Side chains at the interface of a nanobody and a DUF7683 protein

The target is a DUF7683 domain-containing protein from Gammaproteobacteria, and this sequence may be just one domain of it: MIDFKYKVRRYIAEYSEETEELIAEHELIDFDLNKFKIEFGEINPEQPMFGCYPISPSNISFLEKYLGNELKWDFQKSSFFVEARAI

The site combines strands with neighbouring loops, offering aromatic rings, charged side chains and exposed backbone. Every structure and outcome here comes from computation, with no experiment behind it.

The starting binder is a nanobody: QVQLVESGGALVQPGGSLRLSCAASGFTLKYYSMRWYRQAPGKEREWVAYIRAFGTYTSYEDSVKGRFTISRDDARNTVYLQMNSLKPEDTAVYYCAKLYGGEGDWEVLSWGQGTQVTVSS

Predicted complex (target, then binder):
Amino acid sequence: MIDFKYKVRRYIAEYSEETEELIAEHELIDFDLNKFKIEFGEINPEQPMFGCYPISPSNISFLEKYLGNELKWDFQKSSFFVEARAI
Amino acid sequence: QVQLVESGGALVQPGGSLRLSCAASGFTLKYYSMRWYRQAPGKEREWVAYIRAFGTYTSYEDSVKGRFTISRDDARNTVYLQMNSLKPEDTAVYYCAKLYGGEGDWEVLSWGQGTQVTVSS
């Protein structure tokens, strides 16, 4: 259990490709650290995935299992990342 | 174990330049936002420069804008602070700090040990 010291919210951050500004955060429900580490290639067992992990189209079907609502994925207009923030 | 090791601090004359390095280990730098902080004797530690994970976004405390440049070399797991036009007011211990990867989160996950910069004639 690598993040017993920290409570975090886990979300998908959406940034504008045009302005580079954060335009939305989409909460992840029932986040599973081990499954996310496998999907995003985080092999270090000590890392709790508090970084910014880029999302590509190949990740969509995995991520939609953890979203309460359908997210509109437009990779031409936006970039998407799995992120964490302290509560 | 996460470790941040700063180096490059020195004694320099006013108007001089220094380049600080922050070598990171125990985590993959490219996923994380990073900051430099500094602490002068008897003062609170204050932020100096910020660089976001992924992308080119940087920001600076007003007193160092135009003189200091933060950069990162993710392949070498290292963050830099180029300091030009140094003033006696820049005298401080400079610290590298690991942040969360997302924008707008100011909580520090890890601190380095610091490197002393002294600007004096």
């Amino acid at each position: 259990m690598i993040d017993f010291k920290y409570k975090v919210r886990r979300y998908i951050a959406e940034y504008s490709e045009e302005t580079e500004e954060l335009i939305a955060e989409h909460e992840l429900i029932d986040f599973d650290l081990n499954k996310f580490k496998i999907e995003f290639g985080e092999i270090n067992p000590e890392q709790p995935m508090f970084g910014c992990y880029p999302i590509s189209p190949s990740n969509i079907s995995f991520l939609e299992k953890y979203l309460g609502n359908e997210l509109k994925w437009d990779f031409q207009k936006s970039s998407f990342f799995v992120e964490a923030r302290a509560i | 174990q996460v470790q941040l090791v700063e180096s490059g601090g020195a004694l320099v004359q006013p108007g001089g330049s220094l380049r600080l390095s922050c070598a990171a280990s125990g985590f993959t730098l490219k996923y994380y936002s990073m900051r430099w902080y500094r602490q002068a004797p008897g003062k609170e530690r204050e932020w100096v420069a910020y660089i976001r994970a992924f992308g080119t976004y940087t920001s600076y405390e007003d007193s160092v804008k135009g003189r200091f440049t933060i950069s990162r070399d993710d392949a070498r797991n290292t963050v830099y602070l180029q300091m030009n036009s140094l003033k006696p007011e820049d005298t401080a211990v400079y610290y590298c700090a690991k942040l969360y990867g997302g924008e707008g989160d100011w909580e520090v996950l890890s601190w380095g040990q610091g490197t002393q910069v002294t600007v004096s004639s």

Numbering runs sequentially along each chain, with no antibody scheme. Residues belong to the binder unless called the target's. Its binding loops are CDR1, CDR2 and CDR3, and each round tries swaps on the incumbent, the best design so far.

1. Q: What do T to A at position 56 and G to N at position 102 do? T56 in CDR2 grazes target E20, and G102 in CDR3 skims target Y11, Y15 and E83. A: The predicted effect is negative, so the start remains the incumbent. The variant has no reliable pose to explain why.

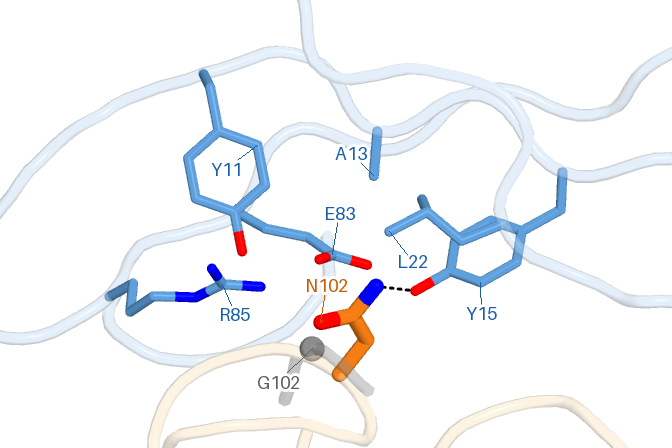
G to N at position 102, with the old residue gray, the new one orange, and target residues including Y15 and E83 blue. Only one of the repeated predictions is pictured each time, with dashes for its possible hydrogen bonds; only those that persist from model to model count as bonds in the text.

2. Q: How about G to K at position 101 with D to S at position 105? In CDR3, G101 hydrogen-bonds backbone to backbone with target F50, while D105 rests against target R85 and bonds to target A86. A: The variant scores below the incumbent. K101 forms a salt bridge with target E83 and bonds to target Y15 and A86, but loses the F50 bond and sits near the target's positive R85. That repulsion, plus S105 losing steady contact, may outweigh the gains.

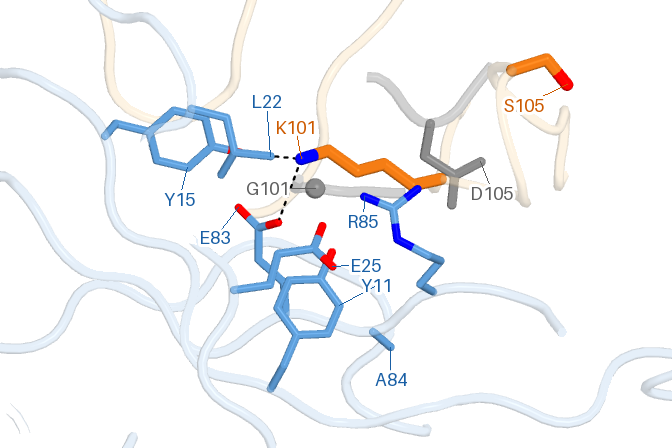
G to K at position 101 and D to S at position 105 near target E83 and R85, with the old binder overlaid on the new pose.

3. Q: What follows from G to R at position 102 and D to E at position 105? The glycine lies near target Y15 and E83, the aspartate against target R85 and A86. A: The pair is predicted to destabilize the complex and is dropped. Its placement is too uncertain to suggest a cause.

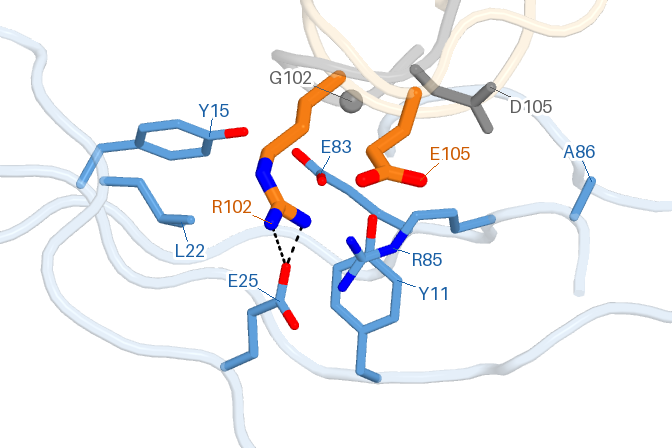
G to R at position 102 and D to E at position 105, beside target Y15, E83 and R85.

4. Q: What about F to W at position 54 and W to G at position 106? F54 in CDR2 sits against target C52, P54 and F81; W106 in CDR3 has no steady partner. A: The modelled interaction gets stronger, and both swaps are kept. W54 retains that packing and hydrogen-bonds to the target's C52 backbone, which phenylalanine's ring cannot do. G101 and G102 gain backbone bonds to target A84 and E83, respectively, perhaps because a less bulky CDR3 settles more easily. Either swap could be responsible.

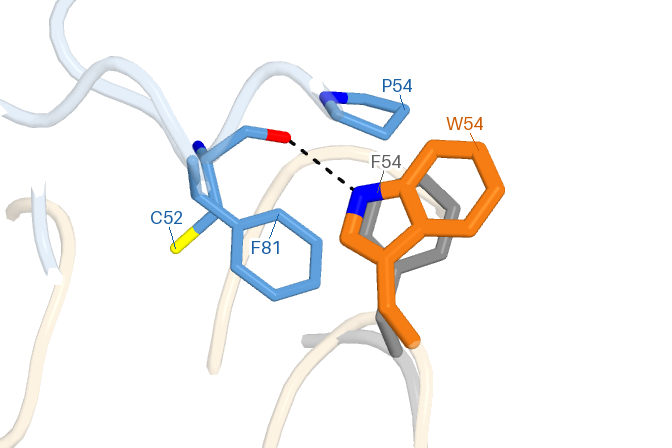
F to W at position 54, with target C52, P54 and F81.

5. Q: How do G to W at position 102 and E to I at position 103 fare? The old backbones bond to target E83 and R85, respectively. A: They are predicted to be damaging, and the incumbent stays. W102 leans on target Y15, but I103 finds no lasting contact and G101 loses its backbone bonds. The added bulk may displace the loop.

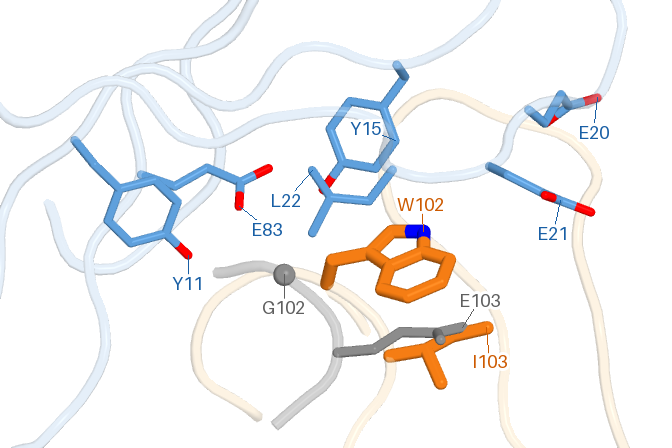
G to W at position 102 and E to I at position 103, near target Y15, L22 and E83.

6. Q: What happens with W to F at position 54 and L to D at position 109? W54 bonds to target C52, and L109 in CDR3 lies against target F50. A: The modelled interaction gets much weaker. F54 still packs but lacks the hydrogen bond, and D109 makes no steady contact. A carboxylate is probably a poor replacement for leucine beside an aromatic ring.

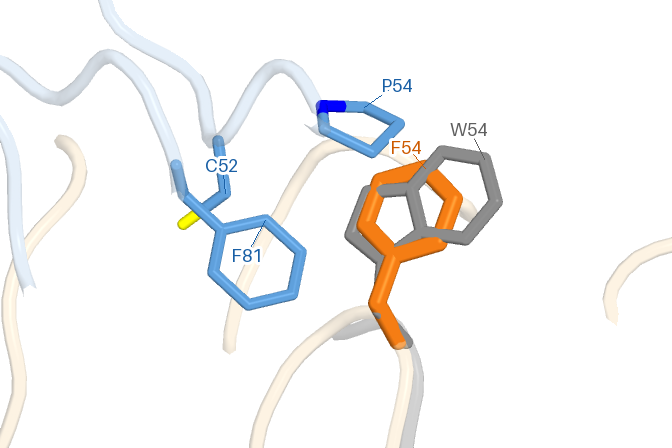
W to F at position 54, beside target C52, P54 and F81.

7. Q: And Y to E at position 57 with G to K at position 101? Y57 in CDR2 brushes target E20, while G101 pairs with the backbone of target F50 and A84. A: This variant scores far below the incumbent. Lysine may disturb that pairing, but without a dependable pose this is a guess.

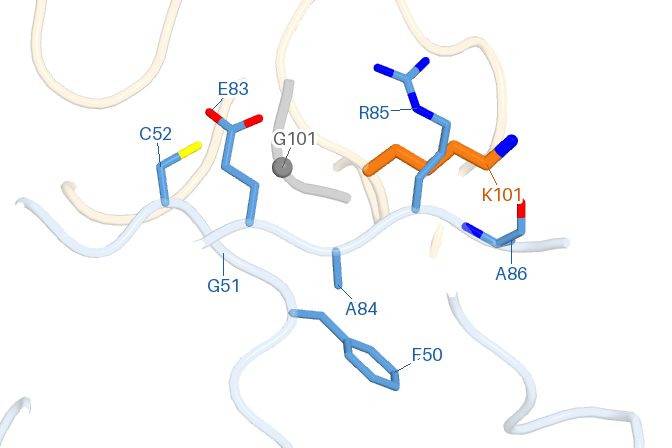
G to K at position 101, overlaid on the earlier design's pose near target F50 and A84.

8. Q: What comes of W to L at position 54 and G to L at position 101? The tryptophan meets target C52, P54 and F81, and the glycine bonds to target F50 and A84. A: The predicted effect is strongly negative. No trustworthy pose emerges, so the cause remains open.

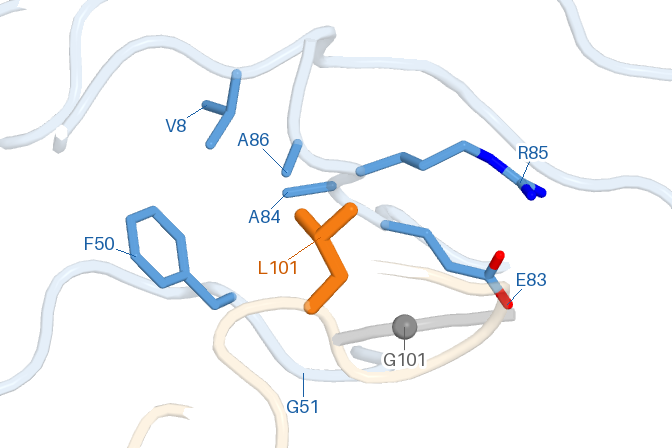
G to L at position 101, overlaid on the earlier design's pose near target V8, F50 and A84.

9. Q: Where do W to F at position 54 and G to S at position 102 lead? W54 hydrogen-bonds to target C52, and the G102 backbone to target E83. A: The modelled interaction weakens, leaving the incumbent in place. F54 keeps its packing, while S102 only skims target E83 and its surroundings. The missing hydrogen bonds are a plausible cause.

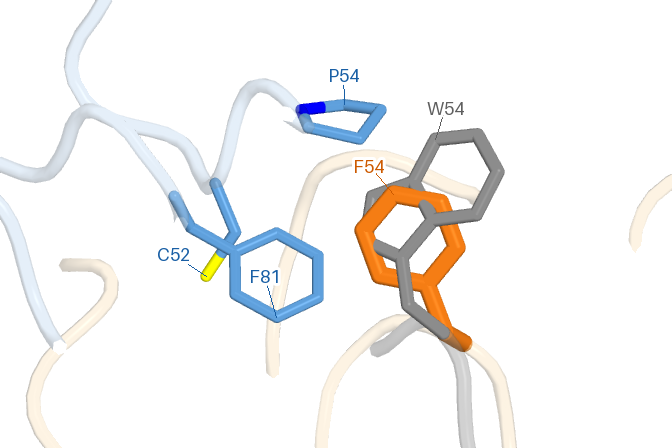
W to F at position 54, among target C52, P54 and F81.

10. Q: What about Y to M at position 31 and W to L at position 54? Y31 in CDR1 rests on target Y53, and both old residues bond to the target's C52 backbone. A: The pair scores below the incumbent. M31 preserves the tyrosine's contacts, whereas L54 packs without the bond. Backbone bonds from G26, G101 and G102 to target Q47, A84 and E83 also vanish, suggesting a wider loosening.

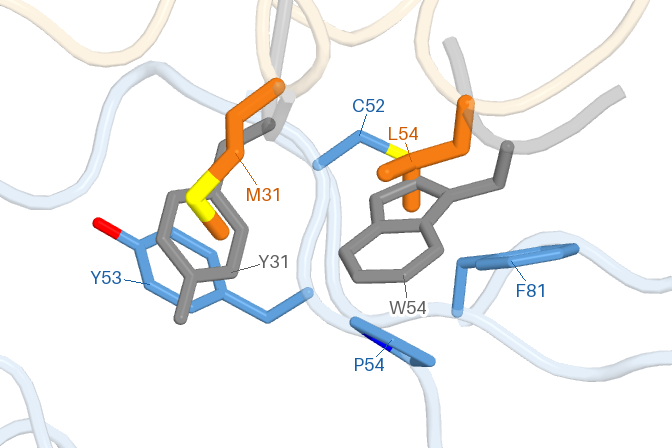
W to L at position 54 and Y to M at position 31, with target C52, Y53, P54 and F81.

11. Q: How do Y to F at position 31 and A to S at position 53 compare? Y31 contacts target C52 and Y53, and A53 in CDR2 nestles against target C52. A: They are predicted to destabilize the complex. F31 keeps the same contacts, but S53 hardly reaches target C52. That spot may prefer a nonpolar side chain, though the lost tyrosine hydroxyl could also matter.

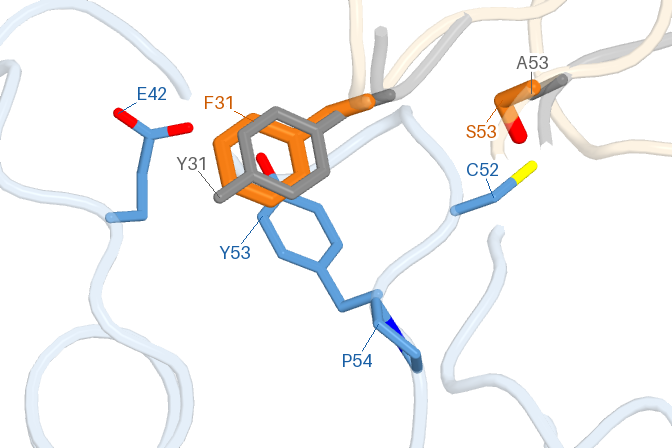
Y to F at position 31 and A to S at position 53, near target C52 and Y53.

12. Q: What do Y to I at position 100 and G to N at position 102 bring? Y100 in CDR3 lies across target F50, A84, R85 and A86, and G102 bonds to target E83. A: The swaps are predicted to be advantageous and make a new incumbent. I100 fits against target F50 and A86, while N102 bonds to target Y15 and E83. L109 also reaches target Y6, although G26 releases target Q47. Compact packing and new polar contacts may both help.

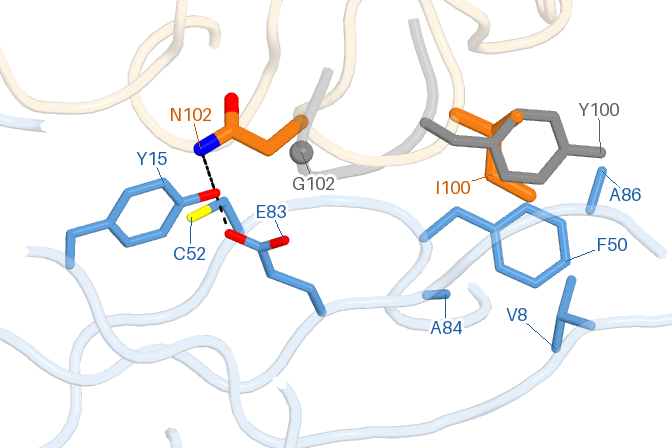
Y to I at position 100 and G to N at position 102, with target Y15, F50, E83 and A86.

13. Q: What happens with W to F at position 54 and T to D at position 56? W54 bonds to target C52, and T56 now hydrogen-bonds to target E20. A: The predicted effect is negative. Those bonds disappear, and D56 only grazes target E20, plausibly because the two negative charges repel.

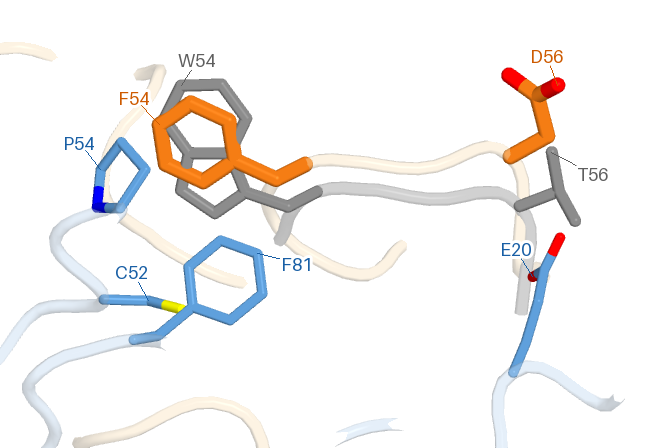
W to F at position 54 and T to D at position 56, near target E20, C52 and F81.

14. Q: How about Y to W at position 32 with N to G at position 102? Y32 in CDR1 bonds to target Q47 and covers target F50 and G51; N102 bonds to target Y15 and E83. A: The variant scores above the incumbent and replaces it. W32 covers the same patch without the Q47 bond, and G102 bonds to target E83 through its backbone. Y57, I100 and E103 gain packing against target E20, Y6 and L22, respectively, while some other contacts lapse. A broader ring or a more flexible CDR3 may improve the fit.

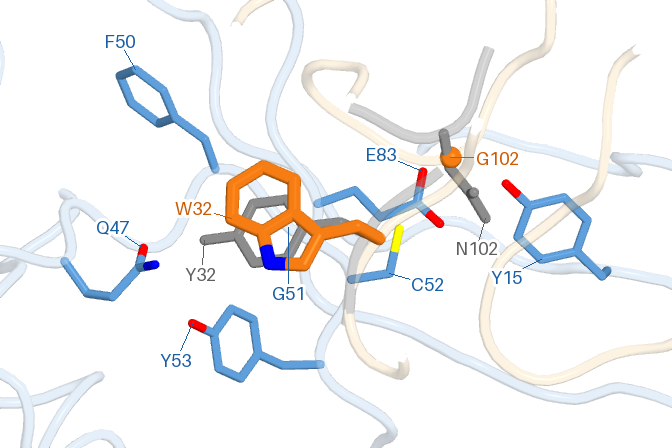
Y to W at position 32 and N to G at position 102, with target Q47, F50, G51 and E83.

15. Q: What follows from W to F at position 54 and I to Y at position 100? W54 bonds to target C52, and I100 sits among target Y6, F50 and A84. A: The modelled interaction gets far weaker. F54 lacks the bond, and Y100 trades target Y6 for target R85 and A86. The tyrosine may crowd out its neighbours, since D105 loses its salt bridge to target R85 and E107 leaves target A86.

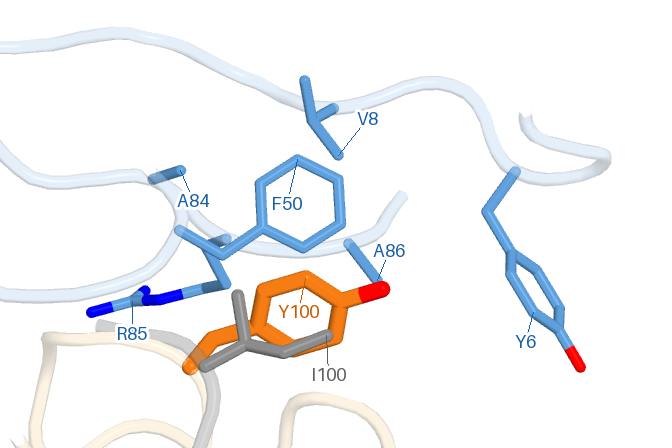
I to Y at position 100, among target Y6, F50, R85 and A86.

16. Q: And W to M at position 32 with G to I at position 101? W32 covers target F50 and G51, and G101 pairs with target F50 and A84. A: These are predicted to be highly damaging. The pose shifts, M32 makes only faint contact, and I101 takes over packing that I100 held. The backbone bonds pass to G102 and E103, suggesting that the new side chain pushes CDR3 out of register.

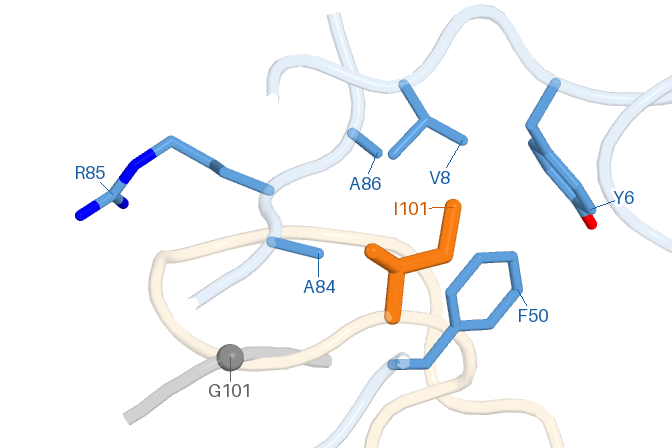
G to I at position 101 near target Y6, F50 and A84, with the old binder overlaid on the new pose.

17. Q: How do W to F at position 54 and T to D at position 56 fare on this incumbent? The old residues still bond to target C52 and E20, respectively. A: The variant scores far below it. F54 touches target P54 and F81 but loses both bond and packing at target C52. D56 scarcely meets target E20, again consistent with repulsion.

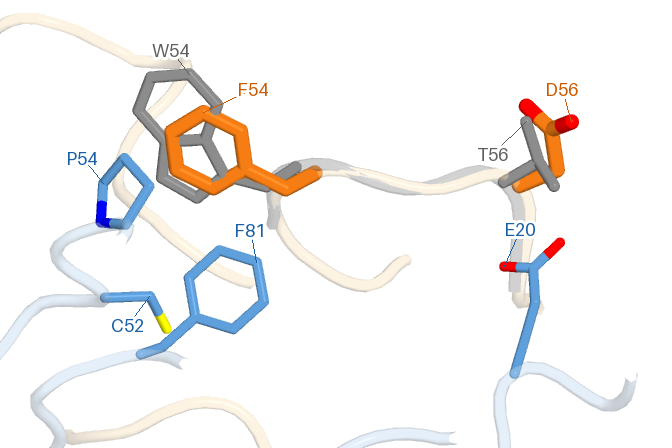
W to F at position 54 and T to D at position 56, with target E20, C52, P54 and F81.

18. Q: What do W to F at position 54 and L to D at position 109 do here? W54 bonds to target C52, and L109 lies against target Y6 and F50. A: They are predicted to destabilize the complex and are not kept. F54 lets go of target C52, and D109 exchanges its packing for a backbone bond to target K5. R52's salt bridge and T56's bonds to target E20 also go, probably adding to the cost.

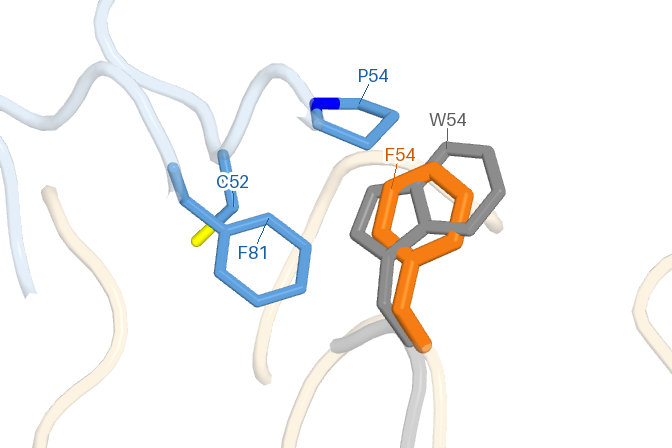
W to F at position 54, shown with target C52, P54 and F81.

The best design is the round 14 incumbent, predicted to be far better than the start. It carries Y to W at position 32, F to W at position 54, Y to I at position 100 and W to G at position 106, and its interface is modelled with confidence.

Its sequence: QVQLVESGGALVQPGGSLRLSCAASGFTLKYWSMRWYRQAPGKEREWVAYIRAWGTYTSYEDSVKGRFTISRDDARNTVYLQMNSLKPEDTAVYYCAKLIGGEGDGEVLSWGQGTQVTVSS

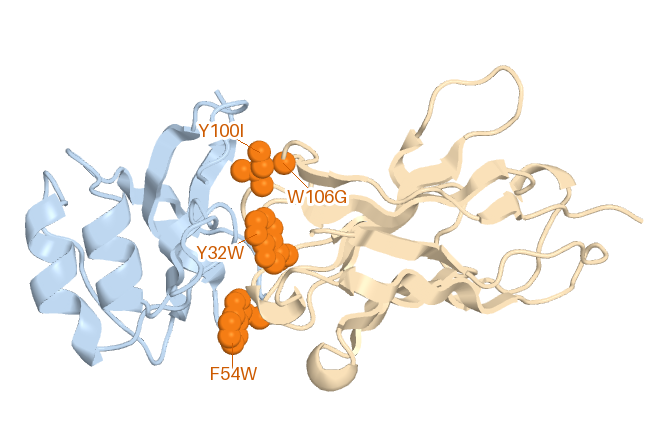
The whole final complex, with the target pale blue, the binder pale orange and side chains that differ from the start as orange spheres.

So what does this target want? The swaps came in pairs, so preferences at single positions are inferences. In CDR1 and CDR2, the predictions favor aromatics along the target's loop from F50 to P54: tyrosine at 31, tryptophan at 32, and tryptophan at 54, which both packs and donates a hydrogen bond. A small nonpolar A53 fits beside them, while R52, T56 and Y57 engage target E20.

In CDR3, they favor aliphatic side chains at 100 and 109 against target Y6 and F50, and glycine at 101 for backbone pairing with target F50 and A84. Position 102 reaches target E83 as glycine or, in one favorable pairing, asparagine, and an acidic D105 complements target R85. The predictions argue against bulky residues at 101, tryptophan or arginine at 102, aspartate at 56 or 109, and shrinking W54 to phenylalanine or leucine.